Interviewer: One glutamate on this target draws two arginines from the starting binder. The target is a TetR-family transcriptional regulator from Vibrionaceae, and the binder is a 71-residue minibinder. Here are both sequences.

Target: MNDRSFISHPNIIATMNEKKQRILAAAEKLLAELGFHGLSMQMVAKEANVAAGTIYRYFNDKEDLLNQLHDHILSYIAAQISHNIVDSMPIKQRYRTMWLNLWHMTINGDAPLVIRGQFQSLPCQNKQDRIRLSQKLFSPVATMFNDGKACGLFKDLDNEVLSVLSLETSCSLARRQIHRGLEISDDEIEAVINASWDAITLH

Starting binder: MSARRRRRVERELERQVEEGNNRYWLLLSFFRSFFDDDDDDGDGFLFSFFRLLLSLFISDDEYDSFLRSVS

Predicted structure:
Amino acid sequence: MNDRSFISHPNIIATMNEKKQRILAAAEKLLAELGFHGLSMQMVAKEANVAAGTIYRYFNDKEDLLNQLHDHILSYIAAQISHNIVDSMPIKQRYRTMWLNLWHMTINGDAPLVIRGQFQSLPCQNKQDRIRLSQKLFSPVATMFNDGKACGLFKDLDNEVLSVLSLETSCSLARRQIHRGLEISDDEIEAVINASWDAITLH
Amino acid sequence: MSARRRRRVERELERQVEEGNNRYWLLLSFFRSFFDDDDDDGDGFLFSFFRLLLSLFISDDEYDSFLRSVS
């Protein structure tokens, strides 16, 4: 392969990101198939189509690889939950968008999460950073429920209860479609969104 | 969420990892990232996100079985 670059650092940076992404995607796949103890750095390098020594340019060891994989998956999930949501949207539109984001993320769960998303976040370096990232994961959903309760739109229930009655129906139905042969049309999806919205609103 | 509920969930995830159920390693790692031993975890909403993660990683039968075991 004759990889000559007449252009500066941008090509090198893109190549490094691409290899790192392939390594993380390979690690996610192999972790799911073989588990933590069955996975080795050599297996990951082979699956990612990178030289065995190249993996160590990006990751110190298996623990570092899996910690960075963890951080990338959480960042992807956070980005997917809040996809196409802005604070100025009416609460019902935020709800519908979140419901659909959860549906699409769950229904498409066969593909490695690392491949489907763009990585915008740096890996977390310690436990406190991971807690902060996790709090970001639930912040848009909690804000929506809290806003709706504050303005009198939603029933005054704990956010976990609101979630079970509403957003979690998205994941529940998607699991049944994937694993139990349930088939839901686009029109039925809209009906479910509206029904689950009605379940949490004051009448 | 109570510290007792959190510890029940963590112990069951640990048991699943010890039994070689591969997908639970990531779930355990994510669960630990939601809760600090020293932090106030009065926001029961974090368990809803954990159920989301269960939905992404395990089958419907496993999902129901896991939740029964920690309830």

Designer: That glutamate is the target's Glu160, and the binder's Arg5 and Arg51 are both modelled in salt bridges with it. Nearby, the binder's Phe45 sits among the target's Val141, Ala142, Phe145, Asn159 and Ser163. Further along, binder Trp25, Leu26 and Phe30 cover a greasy patch that includes target Leu31 and Ile73. Every structure here, and every gain, loss or tie, is a computed estimate, not a measurement. Whether any of these designs really binds is unknown.

Interviewer: Trial 1 pairs R23G with F47Y. Is this variant predicted to improve on the starting design, which is the current lead?

Designer: No, it's a large predicted step backward, so the current lead stays. Arg23, on helix 2, has no steady target contact, and Phe47, on helix 3, only grazes target Glu160. The new residues get no reliable placement. Glycine may loosen the helix, but the contacts don't explain so large a drop, and the two mutations can't be separated.

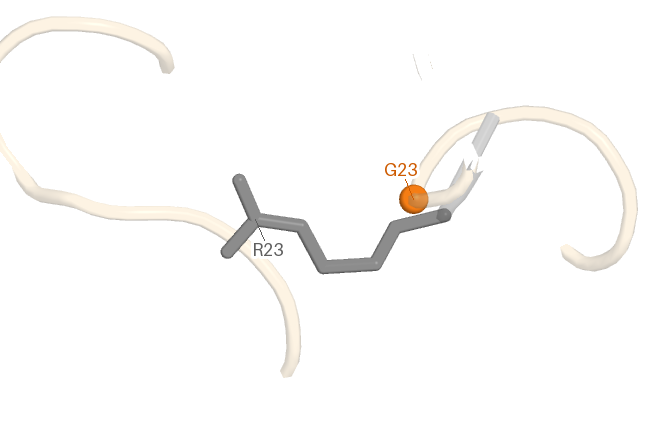
Close-up of R23G, with the old side chain gray, the new one orange and the target blue; the variant is laid onto the earlier design's pose, and no target residue is close enough to be drawn. Each close-up shows one of several predicted models, with close polar atoms joined by dashes; the description keeps to bonds found in a majority of the models.

Interviewer: Trial 2 is L53Q alone. Is it an upgrade?

Designer: No, a downgrade, and a large one by prediction; the lead is unchanged. Leu53, on helix 3, lightly touches the target's Ile77. Glutamine puts a polar amide beside that greasy neighbor, which probably costs more than it returns. The model doesn't settle on a position for it.

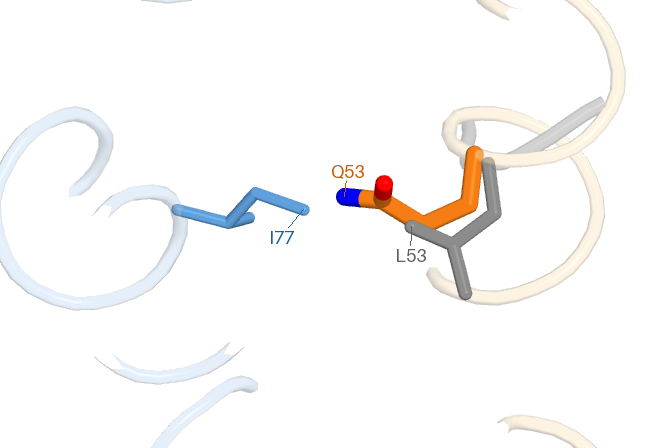
Close-up of L53Q, laid onto the earlier design's pose, with target Ile77.

Interviewer: In trial 3, F30Y comes with Y63F. Pick the right word for the variant's binding: stronger or weaker?

Designer: Weaker, the model predicts, by a clear margin, so the lead holds. Phe30, on helix 2, packs against target His70, Ile73 and Leu74, while Tyr63, on helix 4, lies on target Arg175. One mutation adds a hydroxyl and the other removes one. The added hydroxyl may sit poorly among greasy residues, but the pair leaves the blame open, and neither new contact is predicted with confidence.

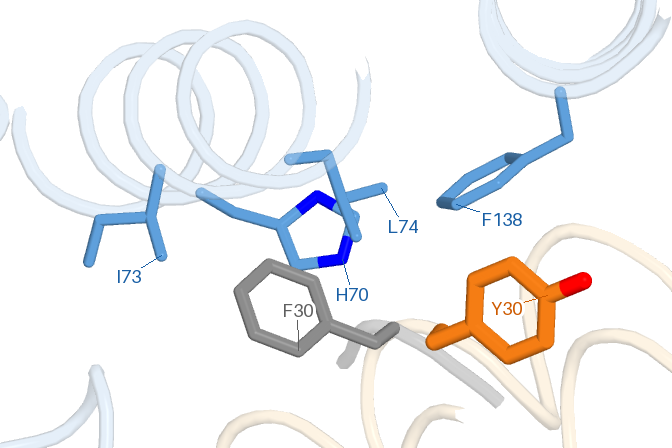
Close-up of F30Y with target His70, Ile73, Leu74 and Phe138.

Interviewer: Trial 4 combines F47L and I58K. Is that a weaker or stronger partner for the target?

Designer: Weaker, it appears, with a large predicted loss; the current lead stays. Phe47 only brushes Glu160. Ile58, in the loop after helix 3, lightly touches target Arg175 and His179. Lysine there brings positive charge near an arginine, a likely source of repulsion, though F47L may contribute too.

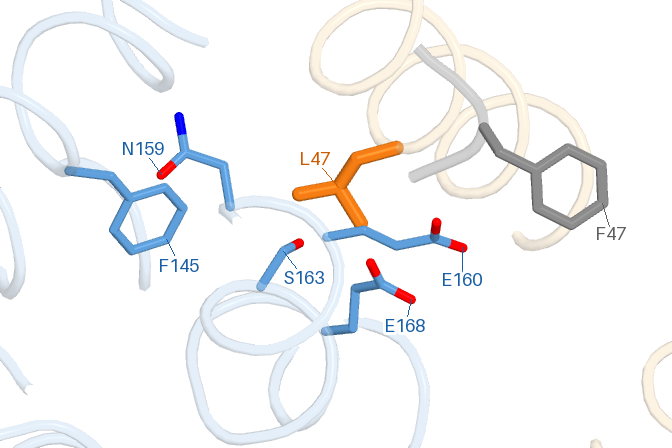
Close-up of F47L, laid onto the earlier design's pose, with target Phe145, Asn159, Glu160, Ser163 and Glu168.

Interviewer: Trial 5 tests I58A by itself. Should it be considered a downgrade from the current lead?

Designer: Yes, a predicted downgrade, plain rather than large, and it isn't carried forward. Alanine has no charge to repel Arg175, but it is much smaller than isoleucine. Lost greasy bulk is a plausible reason, though Ile58's original contacts are so light that they explain little.

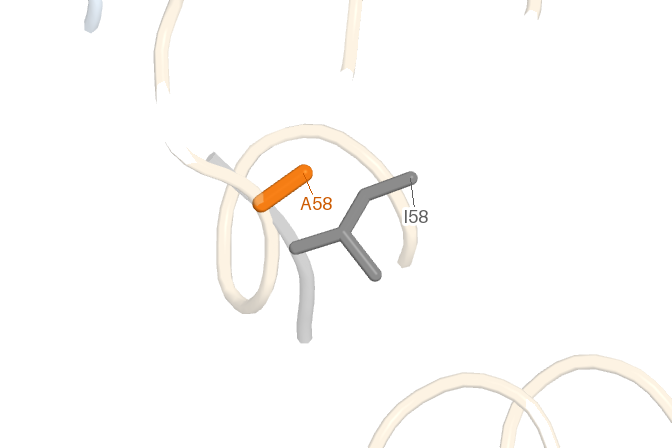
Close-up of I58A, with no target residue close enough to be drawn.

Interviewer: Trial 6 makes S55A and Y63A together. If adopted, would they be worth keeping for binding purposes?

Designer: No, predicted binding declines sharply with them, and the lead remains. Ser55, on helix 3, hydrogen-bonds to target Arg175, and Tyr63 packs on that same arginine. Alanine can offer neither the hydroxyl nor the aromatic ring. Losing both supports at once likely hurts, but their shares are unknown.

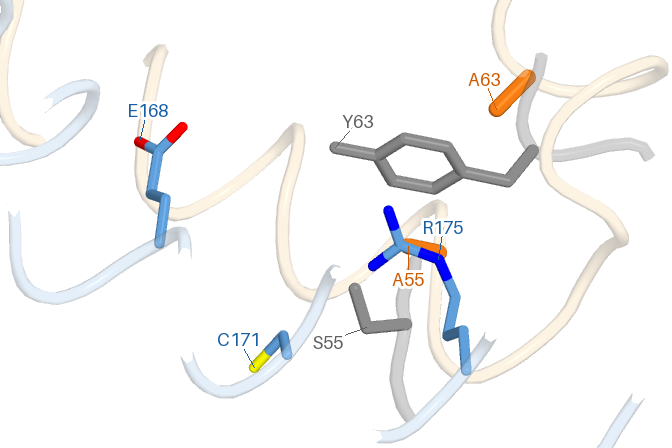
Close-up of S55A and Y63A with target Glu168, Cys171 and Arg175.

Interviewer: Trial 7 joins N22V to L56W. Is an improvement on the current lead predicted?

Designer: No, a step backward, and a large one in the predictions; the lead stands. Near the start of helix 2, Asn22's side chain hydrogen-bonds to the backbone of target Glu33, which valine's side chain cannot do. Leu56, on helix 3, packs on target Ile77, Met105 and Thr106, where tryptophan may be too bulky. Either could be responsible.

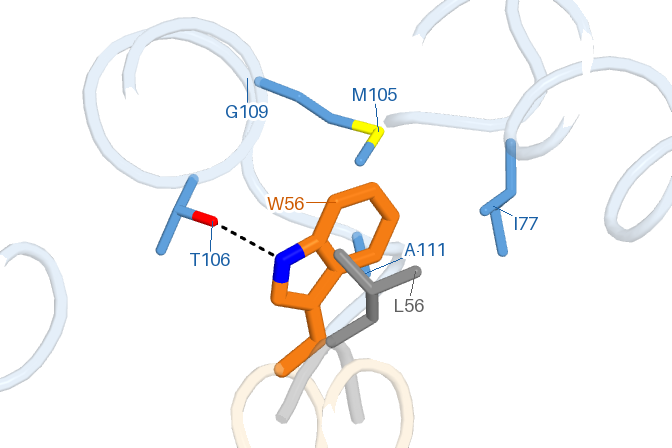
Close-up of L56W with target Ile77, Met105, Thr106, Gly109 and Ala111.

Interviewer: Trial 8 brings S55A back, now with F34S. Is it an upgrade?

Designer: No, a large predicted downgrade, so nothing changes in the lead. Phe34, on helix 2, packs on target Ser134; serine gives up the ring. S55A again removes the hydroxyl that reaches Arg175. Both losses are plausible causes, but S55A hasn't been tried alone.

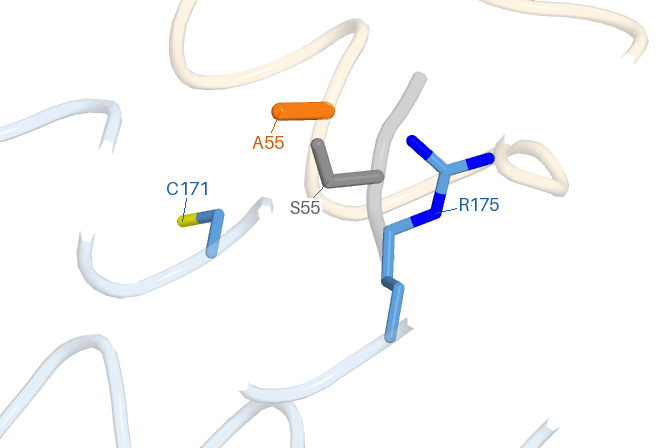
Close-up of S55A with target Cys171 and Arg175.

Interviewer: Trial 9 is F30V, a single mutation. Stronger or weaker?

Designer: Weaker, with a large predicted loss, and the lead is kept. Valine is still greasy, but it is smaller and has no aromatic ring. It probably can't fill the space Phe30 occupies against His70, Ile73 and Leu74. This time the loss belongs to position 30 alone.

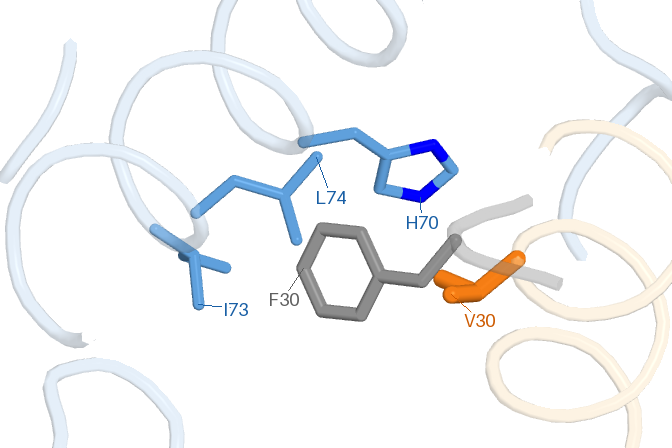
Close-up of F30V with target His70, Ile73 and Leu74.

Interviewer: Trial 10 has L26I and F30S. Is it a weaker or stronger partner?

Designer: Weaker, it appears, and by a lot in the model; the current lead stays. Leu26 packs on target Leu31 and Ile73, one helix face shared with Phe30. Serine is small and polar, a poor substitute for phenylalanine on a greasy patch. Whether L26I adds to the damage can't be read from this pair.

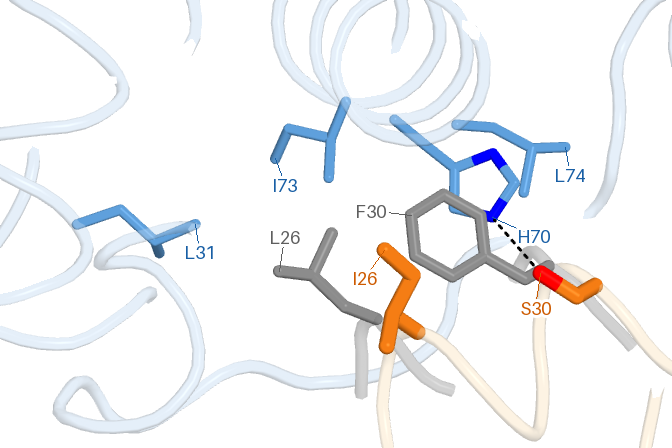
Close-up of L26I and F30S with target Leu31, His70, Ile73 and Leu74.

Interviewer: Trial 11 returns to position 22 with N22P. Should we call it a downgrade?

Designer: No, an upgrade by prediction, and it becomes the current lead. Proline gives up Asn22's hydrogen bond to the Glu33 backbone but still packs on target Ala32 and Glu33. Elsewhere, binder Ser29 gains a hydrogen bond to His70, while Ser55 loses its bond to Arg175. Proline's rigidity may steady the start of the helix; the contacts alone, some gained and some lost, don't settle it.

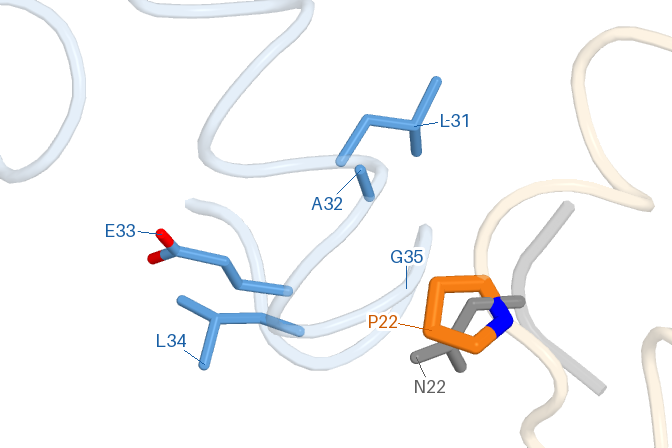
Close-up of N22P with target Leu31, Ala32, Glu33, Leu34 and Gly35.

Interviewer: On that new lead, trial 12 makes L26I alone. Would it be worth keeping?

Designer: No, predicted binding falls a long way, and the N22P design remains the lead. Leu26 now packs on target Leu31. Isoleucine is just as greasy and equally large, differing only in where it branches, so shape may matter here. The contacts don't show why the drop is so large.

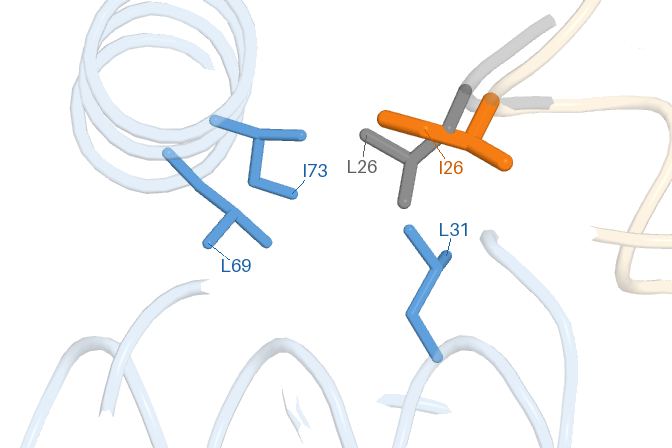
Close-up of L26I with target Leu31, Leu69 and Ile73.

Interviewer: Trial 13 tries G44P with L52I. Is it predicted to beat the current lead?

Designer: Yes, an improvement, and both mutations are carried forward. At the start of helix 3, residue 44 grazes Glu160 before and after. Leu52 packs on target Leu102; Ile52 keeps that and adds target Cys171. The extra greasy contact is a reasonable explanation, though proline may help by stiffening the chain.

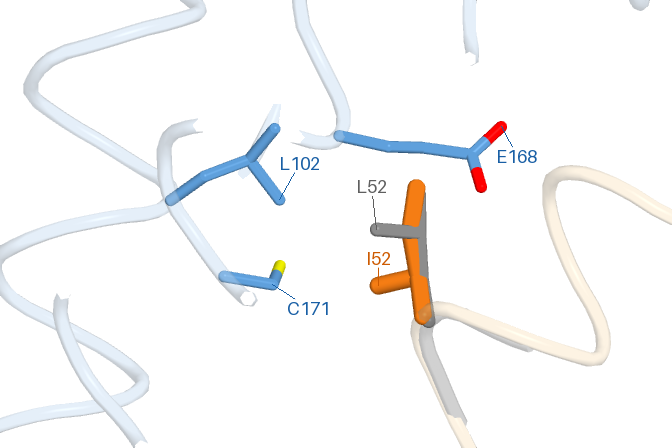
Close-up of L52I with target Leu102, Glu168 and Cys171.

Interviewer: Trial 14 adds R23K and L56M. Is that an upgrade?

Designer: Yes, a predicted upgrade, and the new current lead. Lys23 keeps the positive charge and lightly touches Ala32. Met56 still packs on Ile77 and Met105 but leaves Thr106. Nearby, binder Ser59 now packs on His179 and Asp60 on Arg175. Methionine's flexible, greasy side chain may suit this spot, but credit can't be divided.

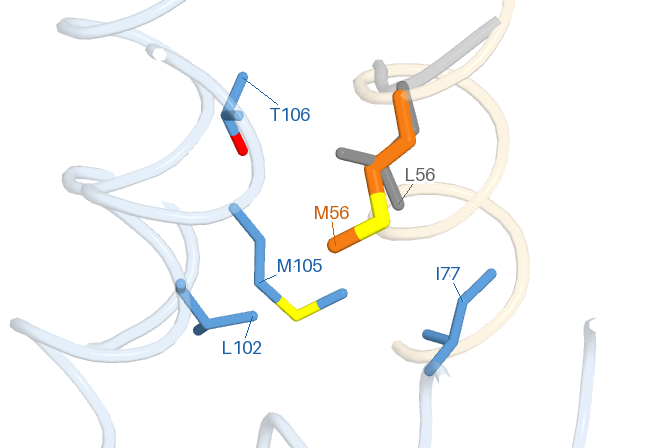
Close-up of L56M with target Ile77, Leu102, Met105 and Thr106.

Interviewer: Trial 15 is L46Y plus F49I. Stronger or weaker?

Designer: Stronger, according to the predictions, and it takes over as the lead. On helix 3, Leu46 only grazes target Gln135, while Tyr46 packs on it. Ile49 keeps Phe138 but gives up Val141. Leu26 also reaches His70, and Ser33 loses its hydrogen bond to Ser134. Tyrosine's larger, partly polar side chain may suit Gln135, but the pair was scored together.

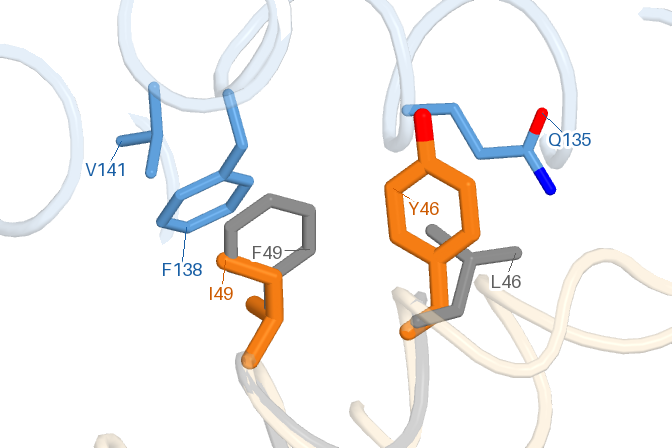
Close-up of F49I and L46Y with target Gln135, Phe138 and Val141.

Interviewer: Trial 16 puts F45A and I58P on that lead. Weaker or stronger?

Designer: Weaker, it appears, with a large predicted loss, so the lead is unchanged. Phe45 packs on Val141, Ala142, Phe145 and Asn159, and alanine is far too small to replace that ring. This probably matters, although I58P also alters the loop near Arg175 and His179.

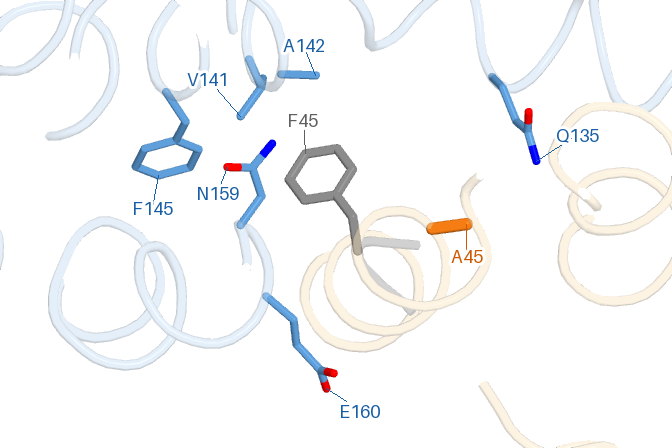
Close-up of F45A, laid onto the earlier design's pose, with target Gln135, Val141, Ala142, Phe145, Asn159 and Glu160.

Interviewer: Which design ends up best overall?

Designer: The one from trial 15, carrying N22P, R23K, G44P, L46Y, F49I, L52I and L56M. It is predicted to be far better than the start.

Final binder: MSARRRRRVERELERQVEEGNPKYWLLLSFFRSFFDDDDDDGDPFYFSIFRILLSMFISDDEYDSFLRSVS

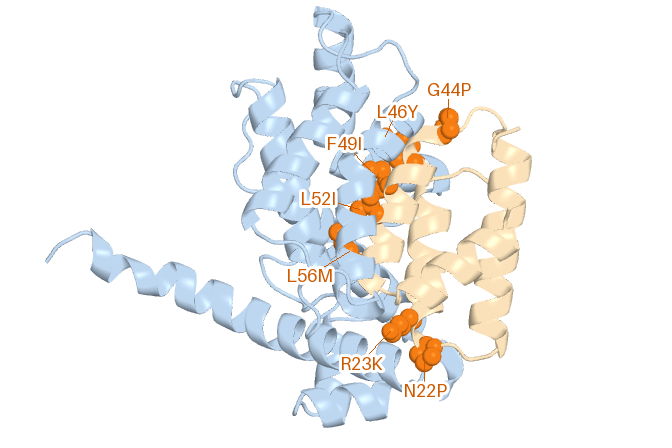
The whole final complex, target pale blue and binder pale orange, with the side chains that differ from the start as orange spheres.

Interviewer: So what does this target want from a binder?

Designer: The predictions favor greasy side chains at the core. Phenylalanine at 30 is the clearest case: valine alone loses badly, and the pairs with tyrosine or serine there also lose. Leucine is favored at 26 and 53, where L26I and L53Q each fail alone. Isoleucine at 58 beats alanine despite its light contacts. Phe45 looks important too, though its only test came with I58P.

At the edges, charge should be matched. Arg5 and Arg51 face Glu160, and Arg51 also meets Glu168. Asp60 and Asp64 pair with Arg180, and Asp60 with Arg175 as well. These charged positions were never mutated, so their value is inferred from contacts alone. Keeping Ser55 and Tyr63 near Arg175 seems prudent, though neither was tested alone.

Proline at 22 is favored on its own evidence. Isoleucine at 52, methionine at 56 and tyrosine at 46 are favored only as parts of winning pairs. What to avoid is shrinking the aromatic at 30 or putting a polar group at 53. Adding positive charge beside Arg175 also looks risky, with the doubt that I58K was tested only alongside F47L.